The target was a protein kinase domain-containing protein, possibly a single domain of it.

Target sequence: MINHGKVRSTEKPENILIDEKSVWVHTNIEPICETIDEHEFNGYEYDMIQYDKDEYIKYITENQNQQITDVQLALVEIYESMGV

Starting antibody Fv, numbered sequentially along each chain: VH: QVQLQESGPGLVAPSQSLSITCTVSGFSLTNYSVNWVRQPPGKGLEWLGMIYWDDKKSYNSALKSRLSISKDNSKSQVFLKMNSLHTDDTARYYCARYQQPQRNYWGQGTTVTVSS VL: DIVLTQSPASLSASVGETVTITCRASGNIYGNLAWYQQKQGKSPQLLVYYASILVDGVPSRFSGSGSGTQYSLKINSLQPDDFGSYYCQHTFSKYTFGGGTKLEIK

Predicted starting complex, target first:
Amino acid sequence: MINHGKVRSTEKPENILIDEKSVWVHTNIEPICETIDEHEFNGYEYDMIQYDKDEYIKYITENQNQQITDVQLALVEIYESMGV
Amino acid sequence: QVQLQESGPGLVAPSQSLSITCTVSGFSLTNYSVNWVRQPPGKGLEWLGMIYWDDKKSYNSALKSRLSISKDNSKSQVFLKMNSLHTDDTARYYCARYQQPQRNYWGQGTTVTVSS
Amino acid sequence: DIVLTQSPASLSASVGETVTITCRASGNIYGNLAWYQQKQGKSPQLLVYYASILVDGVPSRFSGSGSGTQYSLKINSLQPDDFGSYYCQHTFSKYTFGGGTKLEIK
Repeated sequence: MINHGKVRSTEKPENILIDEKSVWVHTNIEPICETIDEHEFNGYEYDMIQYDKDEYIKYITENQNQQITDVQLALVEIYESMGV
Repeated sequence: QVQLQESGPGLVAPSQSLSITCTVSGFSLTNYSVNWVRQPPGKGLEWLGMIYWDDKKSYNSALKSRLSISKDNSKSQVFLKMNSLHTDDTARYYCARYQQPQRNYWGQGTTVTVSS
Repeated sequence: DIVLTQSPASLSASVGETVTITCRASGNIYGNLAWYQQKQGKSPQLLVYYASILVDGVPSRFSGSGSGTQYSLKINSLQPDDFGSYYCQHTFSKYTFGGGTKLEIK
């Protein structure tokens, strides 16, 4: 995983871009227009993280496993509240 | 699949105007900007200008008085017009889309020769 | 317009050598610099974006660096396929190109 930090482009990036070897994740996408010293930048600024495909699968899998765990804990609490 | 293809006149006389059409496919011109770049034979790349997705335009200052860029979103076409041609305007003309972070898409280019 | 001064204009090197190409901007471009490779008779190909971000599929022997007005492209362990022309371009304002560097293999 490589965190490129804040980057800029003239085109709006896709939130998730699946490439040849990488999955690129773009977040906090904001339009930006800056004029400095008579020069204008008109585009987007955002955070960018580059994953290998194996890393991205692991990341998604871990997030899904946490959601499953949260549901399982909620079911236990519901069952116990019913006084069986 | 993203593609860009330039179509131009080939041979043009000095003092006349150049018109080149860039036909795009695989993306909408309402979402992406298109750039024009030329390369004279044996020389480097020269950025001419661009048209943004929202119709704003930006031009190379040295050429701005002779350039006009426009588009037709419904026909997926971008147009370059250059007036008052000189023999120095002989070049291969490209249209290109710049996609962040990792891809540019370029047309094959079309050669324009300015000769009497 | 911001002018990019690229150096050297031409360079001869042997396979296996390390080469560095520089690009100097006449004003701050805040990391908005791209590097292209162009083979004879073909369209330019993007190698590096935002000064240092390598395009997917480009060999890791290529690297970009720099900030402000000073940028460079480094090619380690030069391969026969690496010869051609190299251009920097800024995407800060009026996306001008550097003058180019011809890399020739000895």

All structures and binding effects were predicted computationally rather than measured.

Light-chain Tyr95His gave a predicted gain in binding over the starting design. Tyr95 in CDR-L3 had packed against target Thr10, which the smaller histidine only grazed, so the contacts did not explain the gain. The mutant became the template, the best design so far and the basis for further mutations.

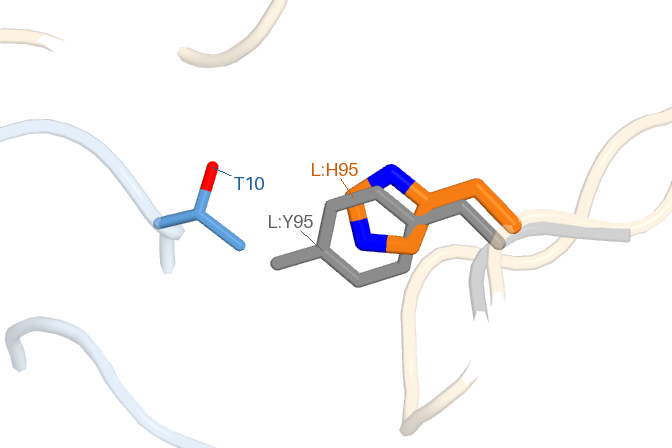
Light-chain Tyr95His is shown near target Thr10, with the old side chain in gray, the new one in orange and target residues in blue. Dashes in these pictures mark polar contacts in a single prediction; the description keeps to bonds found in a majority of the models.

The heavy-chain Asp54Asn/Gln99Asn mutant was predicted to bind less tightly than the template. Position 54 in CDR-H2 made no stable contact with either side chain. In CDR-H3, Asn99 gained a hydrogen bond to target Thr10 and packed against Thr10 and Glu11, but light-chain Phe92 lost target Phe41. That loss may have outweighed the new contacts.

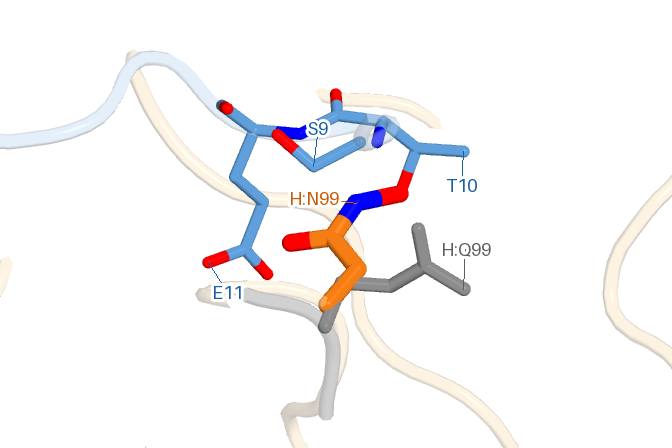
Heavy-chain Gln99Asn is shown with target Ser9, Thr10 and Glu11.

The predicted effect of light-chain Ile53Ser/Asp56Ile was severely detrimental. In CDR-L2, Ile53 had packed against target His4, Trp24 and Met48, while Asp56 had hydrogen-bonded to the target's Glu20–Ser22 backbone and Ser22 side chain. The mutant could not be placed reliably, plausibly because serine offers little hydrophobic surface and an isoleucine side chain cannot form hydrogen bonds.

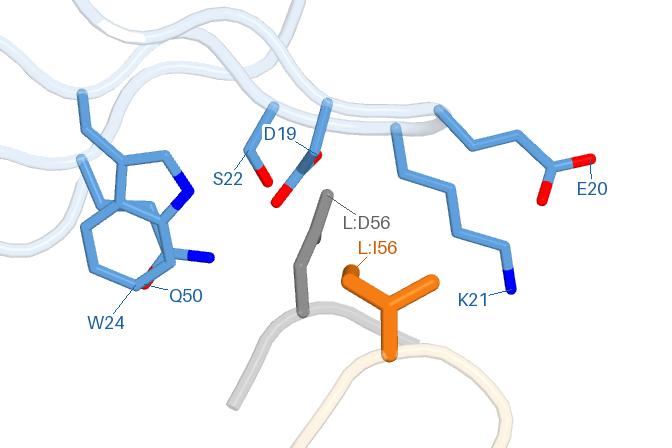
Light-chain Asp56Ile is shown with target Asp19 to Ser22, Trp24 and Gln50.

Heavy-chain Gln102Thr with light-chain Tyr49Arg was expected to bind about as well as the template. In CDR-H3, Thr102 traded packing against target Leu17 for Asp19 and Trp24, while framework position 49 had no stable contact before or after. Nearby gains, including a hydrogen bond from heavy-chain Gln100 to target Ser9, may have offset light-chain Phe92 losing target Phe41. The template was kept.

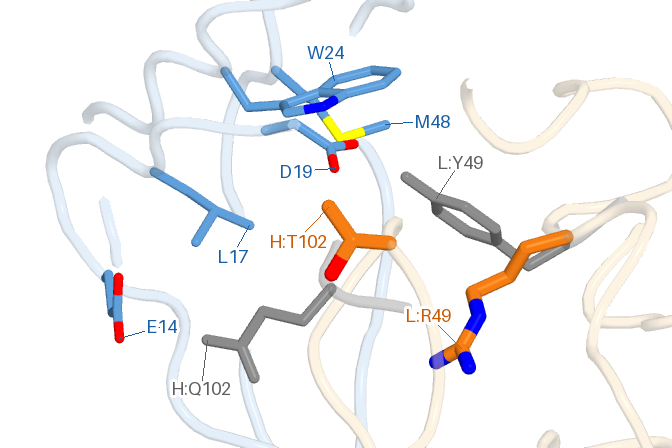
Heavy-chain Gln102Thr and light-chain Tyr49Arg are shown with target Leu17, Asp19, Trp24 and Met48.

For heavy-chain Gln100Glu/Pro101Trp, the prediction was a loss of binding. In CDR-H3, Glu100 replaced packing against target Ser9 with a hydrogen bond. Trp101 packed against target Ser9, Leu17, His26, Tyr46 and Met48, where proline had made only glancing contacts. The richer contacts did not account for the loss, although removing proline may have loosened the loop.

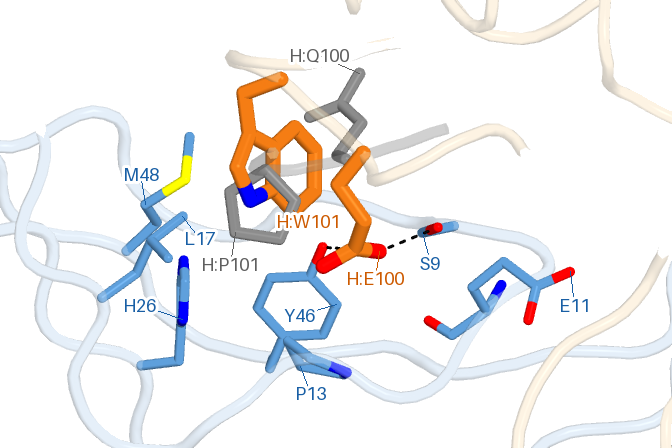
Heavy-chain Gln100Glu/Pro101Trp is shown with target Ser9, Leu17, His26, Tyr46 and Met48.

The heavy-chain Lys56Arg mutant was predicted to bind about as tightly as the template and was not retained. Lys56 in CDR-H2 had formed a salt bridge with target Glu40, whereas arginine only brushed Asn42, suggesting that the bridge contributed little.

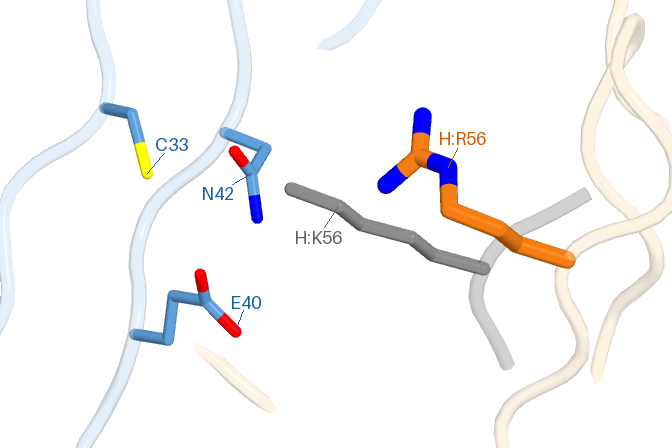
Heavy-chain Lys56Arg is shown with target Cys33, Glu40 and Asn42.

The computed effect of heavy-chain Arg97Tyr/Tyr98His with light-chain Leu54Phe was detrimental. Position 97 in CDR-H3 stayed clear of the target, and the other positions remained marginal, 98 near target Glu11 and 54 near Trp24. Heavy-chain Arg103 gained contacts with target Leu17 and Ile18, while heavy-chain Tyr52 lost target Asn42. The cost may have been indirect, through altered support of CDR-H3.

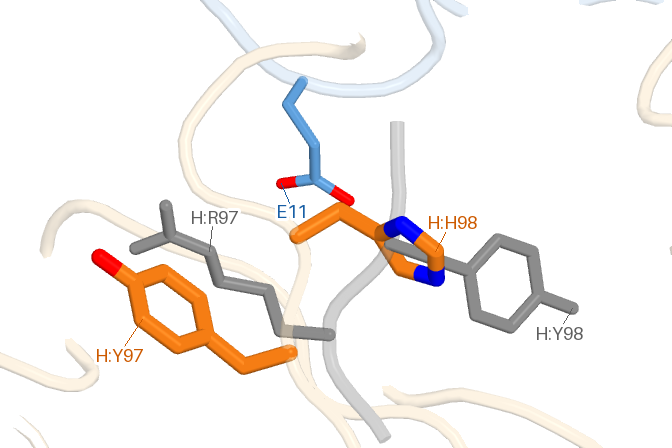
Heavy-chain Arg97Tyr/Tyr98His is shown with target Glu11.

Relative to the template, light-chain Asn28Arg/Tyr30Leu was predicted to bind better. In CDR-L1, Asn28 had made no stable contact, but the longer, positively charged arginine formed a salt bridge with target Asp37. Leu30 preserved the packing against target Ile36, although heavy-chain Tyr52 lost target Asn42. The bridge was a plausible source of the gain, but neither mutation was tested alone. Both joined the template.

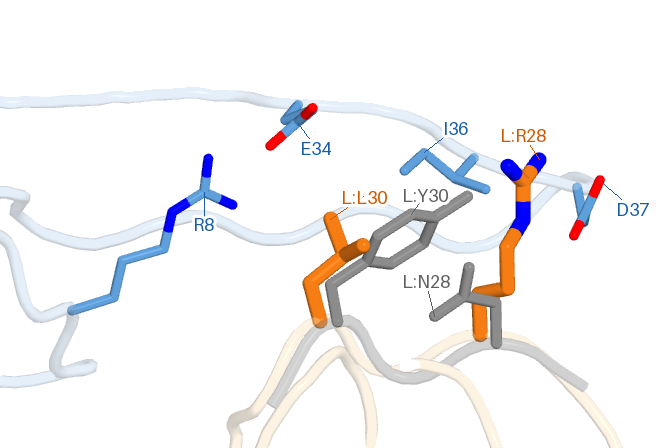
Light-chain Asn28Arg/Tyr30Leu is shown with target Arg8, Glu34, Ile36 and Asp37.

Heavy-chain Tyr32Leu with light-chain Asp56Leu/Ser93Thr gave a large predicted loss. Position 32 in CDR-H1 remained marginal, and Thr93 in CDR-L3 gave up serine's packing against target His39. Leu56 packed against target Glu20 and Lys21 but lacked aspartate's hydrogen bonds, and nearby light-chain Ile53 lost target Trp24 and Met48. As with Asp56Ile, this suggested that the target loop favored a hydrogen-bond acceptor, even one charged like neighboring target Asp19.

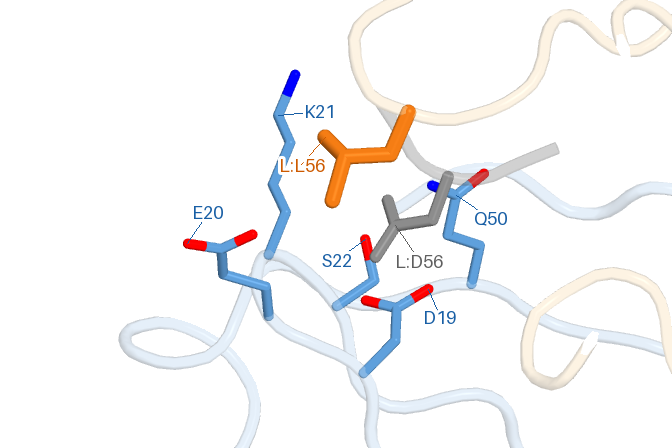
Light-chain Asp56Leu is shown with target Asp19 to Ser22 and Gln50.

The light-chain Arg28Ile/Tyr50Met/Ile53Glu mutant was predicted to bind far less tightly, and no dependable model of the complex emerged. The mutations removed the charge paired with target Asp37, took away the CDR-L2 ring lying against target Val7 and Arg8, and put a carboxylate where isoleucine had met target Trp24 and Met48. Any of these could have contributed.

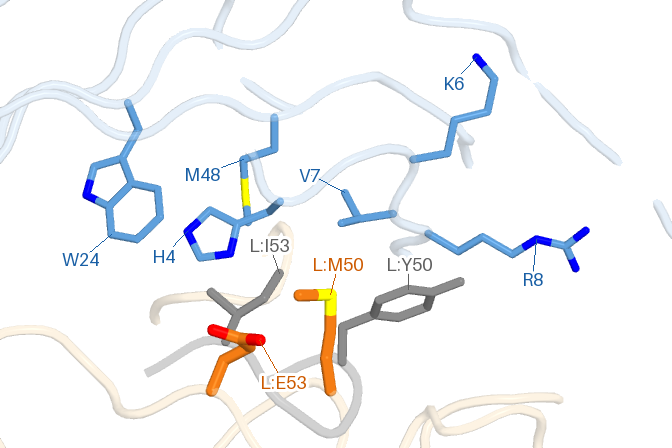
Light-chain Tyr50Met/Ile53Glu is shown with target His4, Val7, Arg8, Trp24 and Met48.

The modelled effect of light-chain Leu30Tyr/Ser93Pro on binding was unfavorable. The restored Tyr30 did not keep leucine's contact with target Ile36, and Pro93 packed against target Ile36 and Phe41 instead of His39. The bridge from light-chain Arg28 to target Asp37 also disappeared. Since Tyr30 had reached Ile36 in earlier templates, proline may have shifted this edge of the interface.

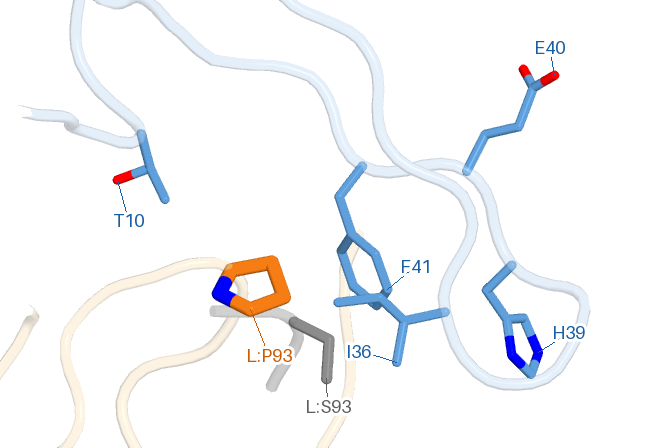
Light-chain Ser93Pro is shown with target Thr10, Ile36, His39, Glu40 and Phe41.

Compared with the template, heavy-chain Tyr32Thr/Pro101Trp was expected to bind worse. Position 32 still only skimmed target Glu11. Pro101 had packed against target Trp24 and Met48 in this template, but tryptophan merely grazed Ser9. Both Trp101 mutants thus fared worse despite different contacts, consistent with a preference for compact, rigid proline.

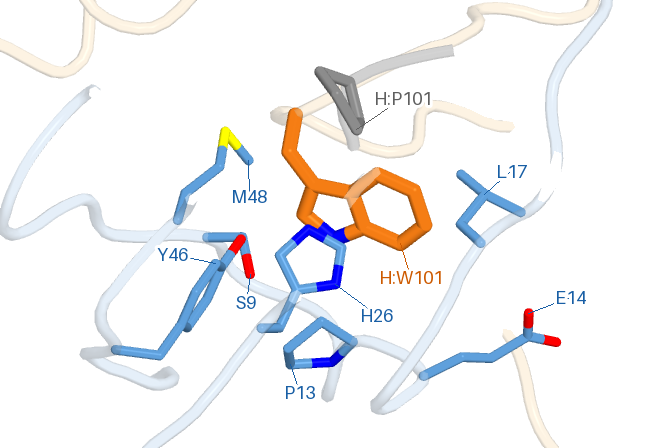
Heavy-chain Pro101Trp is shown with target Ser9, Leu17, His26, Tyr46 and Met48.

For heavy-chain Arg103Met with light-chain Tyr50Arg, the prediction was a large loss. Arg103 in CDR-H3 had no stable contact in this template, whereas Tyr50 had packed against target Val7 and Arg8. The mutant's position on the target was unresolved. Replacing the ring with a positive charge beside Arg8 may have been costly.

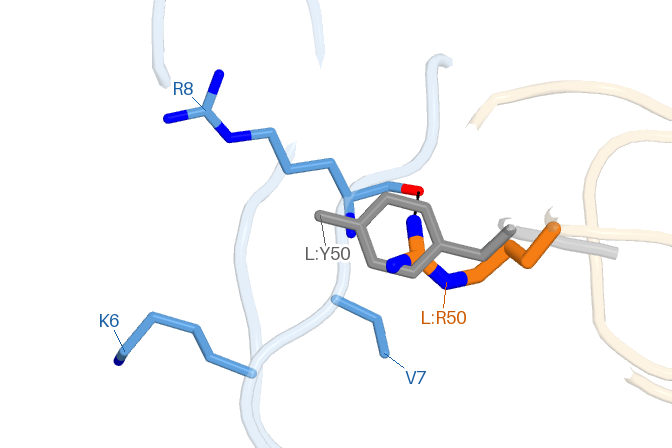
Light-chain Tyr50Arg is shown with target Lys6, Val7 and Arg8.

The mutant carrying heavy-chain Gln99Gly and light-chain Tyr49Pro/Leu54Phe was predicted to bind about as tightly as the template and was set aside. Positions 99 and 54 stayed peripheral. Pro49 lost tyrosine's hydrogen bond to the target Arg8 backbone, and heavy-chain Gln100 lost target Ser9, suggesting that neither contact was essential.

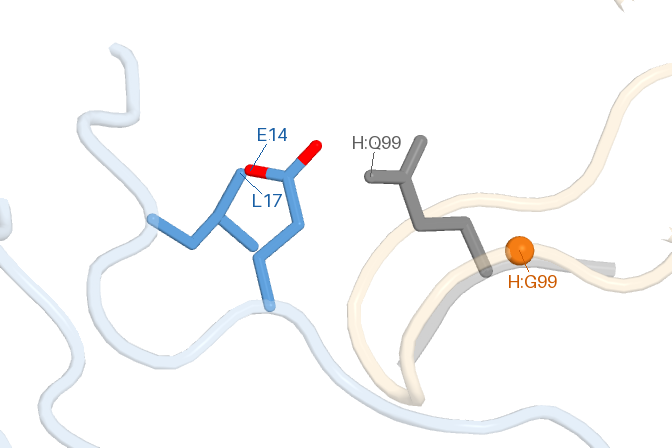
Heavy-chain Gln99Gly is shown with target Glu14 and Leu17.

The predicted effect of heavy-chain Gln99Gly with light-chain Tyr49Phe/Phe92Trp was favorable. Gly99 formed a backbone-to-backbone hydrogen bond with target Glu11, which it had only grazed in the preceding mutant. Phe49, lacking the hydroxyl, exchanged the bond to target Arg8 for hydrophobic packing against Trp24 and Met48, while light-chain Ile53 lost Met48. In CDR-L3, Trp92 kept the packing against target Ile36, His39 and Phe41 and added a hydrogen bond to the His39 backbone, which phenylalanine's ring cannot donate. The contributions could not be separated, and all three mutations entered the template.

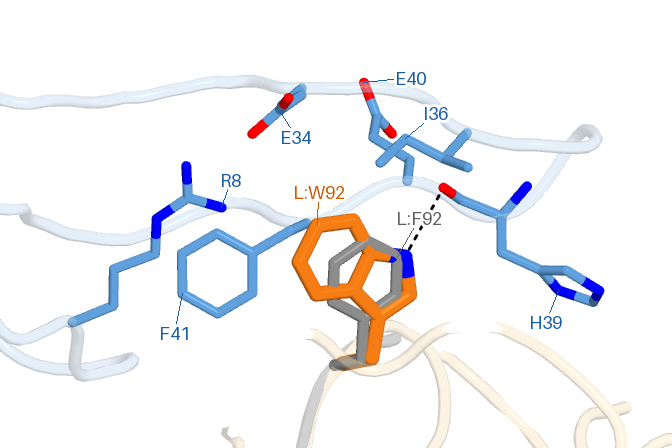
Light-chain Phe92Trp is shown with target Ile36, His39, Glu40 and Phe41.

Relative to the template, heavy-chain Ser58Arg with light-chain Asn32Leu was expected to bind about the same. Arg58 in CDR-H2 gained a salt bridge and a backbone hydrogen bond with target Glu40, and Leu32 in CDR-L1 firmed up slight contacts with target Arg8 and Phe41. As with heavy-chain Lys56, pairing with Glu40 appeared to matter little. Neither mutation was kept.

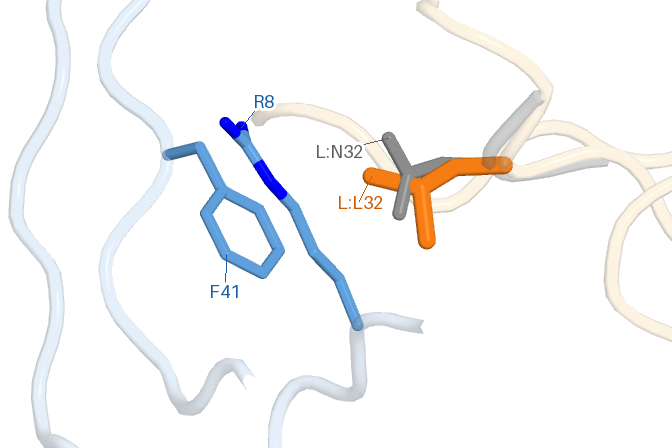
Light-chain Asn32Leu is shown with target Arg8 and Phe41.

Heavy-chain Gln100Phe/Arg103Tyr with light-chain Tyr50Arg gave a large predicted loss. In this template, Arg103 had packed against target Leu17, hydrogen-bonded to the Ile18 backbone and formed a salt bridge with Asp19; tyrosine did none of this. Phe100 made only glancing contacts, and Arg50 kept target Val7 but lost Arg8. The hydrogen bonds from heavy-chain Gly99 and light-chain Trp92 also vanished, suggesting a broader shift in the interface.

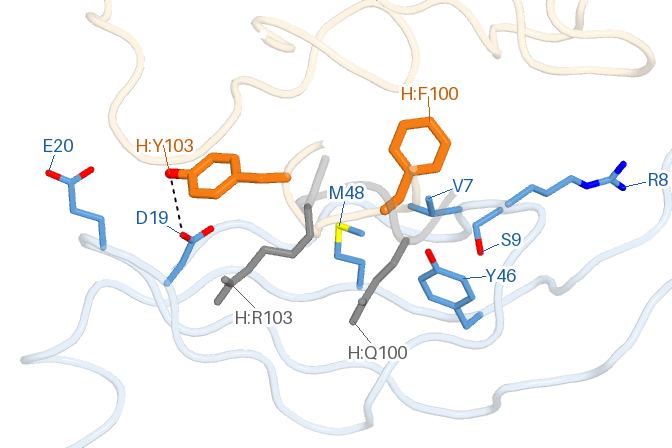
Heavy-chain Gln100Phe/Arg103Tyr is shown with target Ser9, Asp19, Tyr46 and Met48, with the old binder superposed on the new pose.

The best design combined heavy-chain Gln99Gly with light-chain Asn28Arg/Tyr30Leu/Tyr49Phe/Phe92Trp/Tyr95His. It was predicted to bind far better than the starting design, with a confidently modelled interface.

Final sequence: VH: QVQLQESGPGLVAPSQSLSITCTVSGFSLTNYSVNWVRQPPGKGLEWLGMIYWDDKKSYNSALKSRLSISKDNSKSQVFLKMNSLHTDDTARYYCARYGQPQRNYWGQGTTVTVSS VL: DIVLTQSPASLSASVGETVTITCRASGRILGNLAWYQQKQGKSPQLLVFYASILVDGVPSRFSGSGSGTQYSLKINSLQPDDFGSYYCQHTWSKHTFGGGTKLEIK

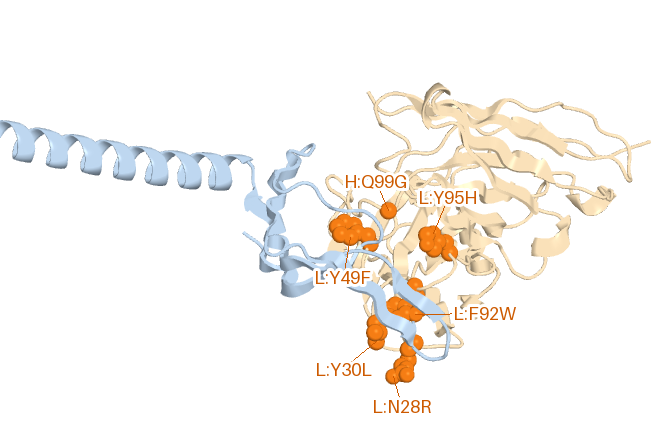
The whole final complex is shown with the target in pale blue, the binder in pale orange and side chains that differ from the start as orange spheres.

The predictions favored a light chain with hydrophobic Phe49 and Ile53 over target Trp24, aromatic Tyr50 against target Val7 and Arg8, and a hydrogen-bond acceptor, Asp56, at the target's Glu20–Ser22 backbone. Along target Ile36 to Phe41, they favored light-chain Arg28 for charge pairing, Leu30 for packing, Trp92 for packing and hydrogen bonding, and a small Ser93 beside target His39. Histidine was preferred to tyrosine at light-chain 95, for unclear reasons.

In the heavy chain, the favored design had backbone hydrogen bonds from Ser33 and Gly99 to target Glu11, kept a compact Pro101, and placed Gln102 and positively charged Arg103 against target Leu17, with Arg103 also reaching Asp19.

The predictions argued against replacing light-chain Tyr50 or heavy-chain Arg103, and against polar residues at light-chain 53, aliphatic residues at light-chain 56 and tryptophan at heavy-chain 101, although each was tested only alongside other mutations. Additional contacts, including a salt bridge to target Glu40, did not by themselves ensure better predicted binding.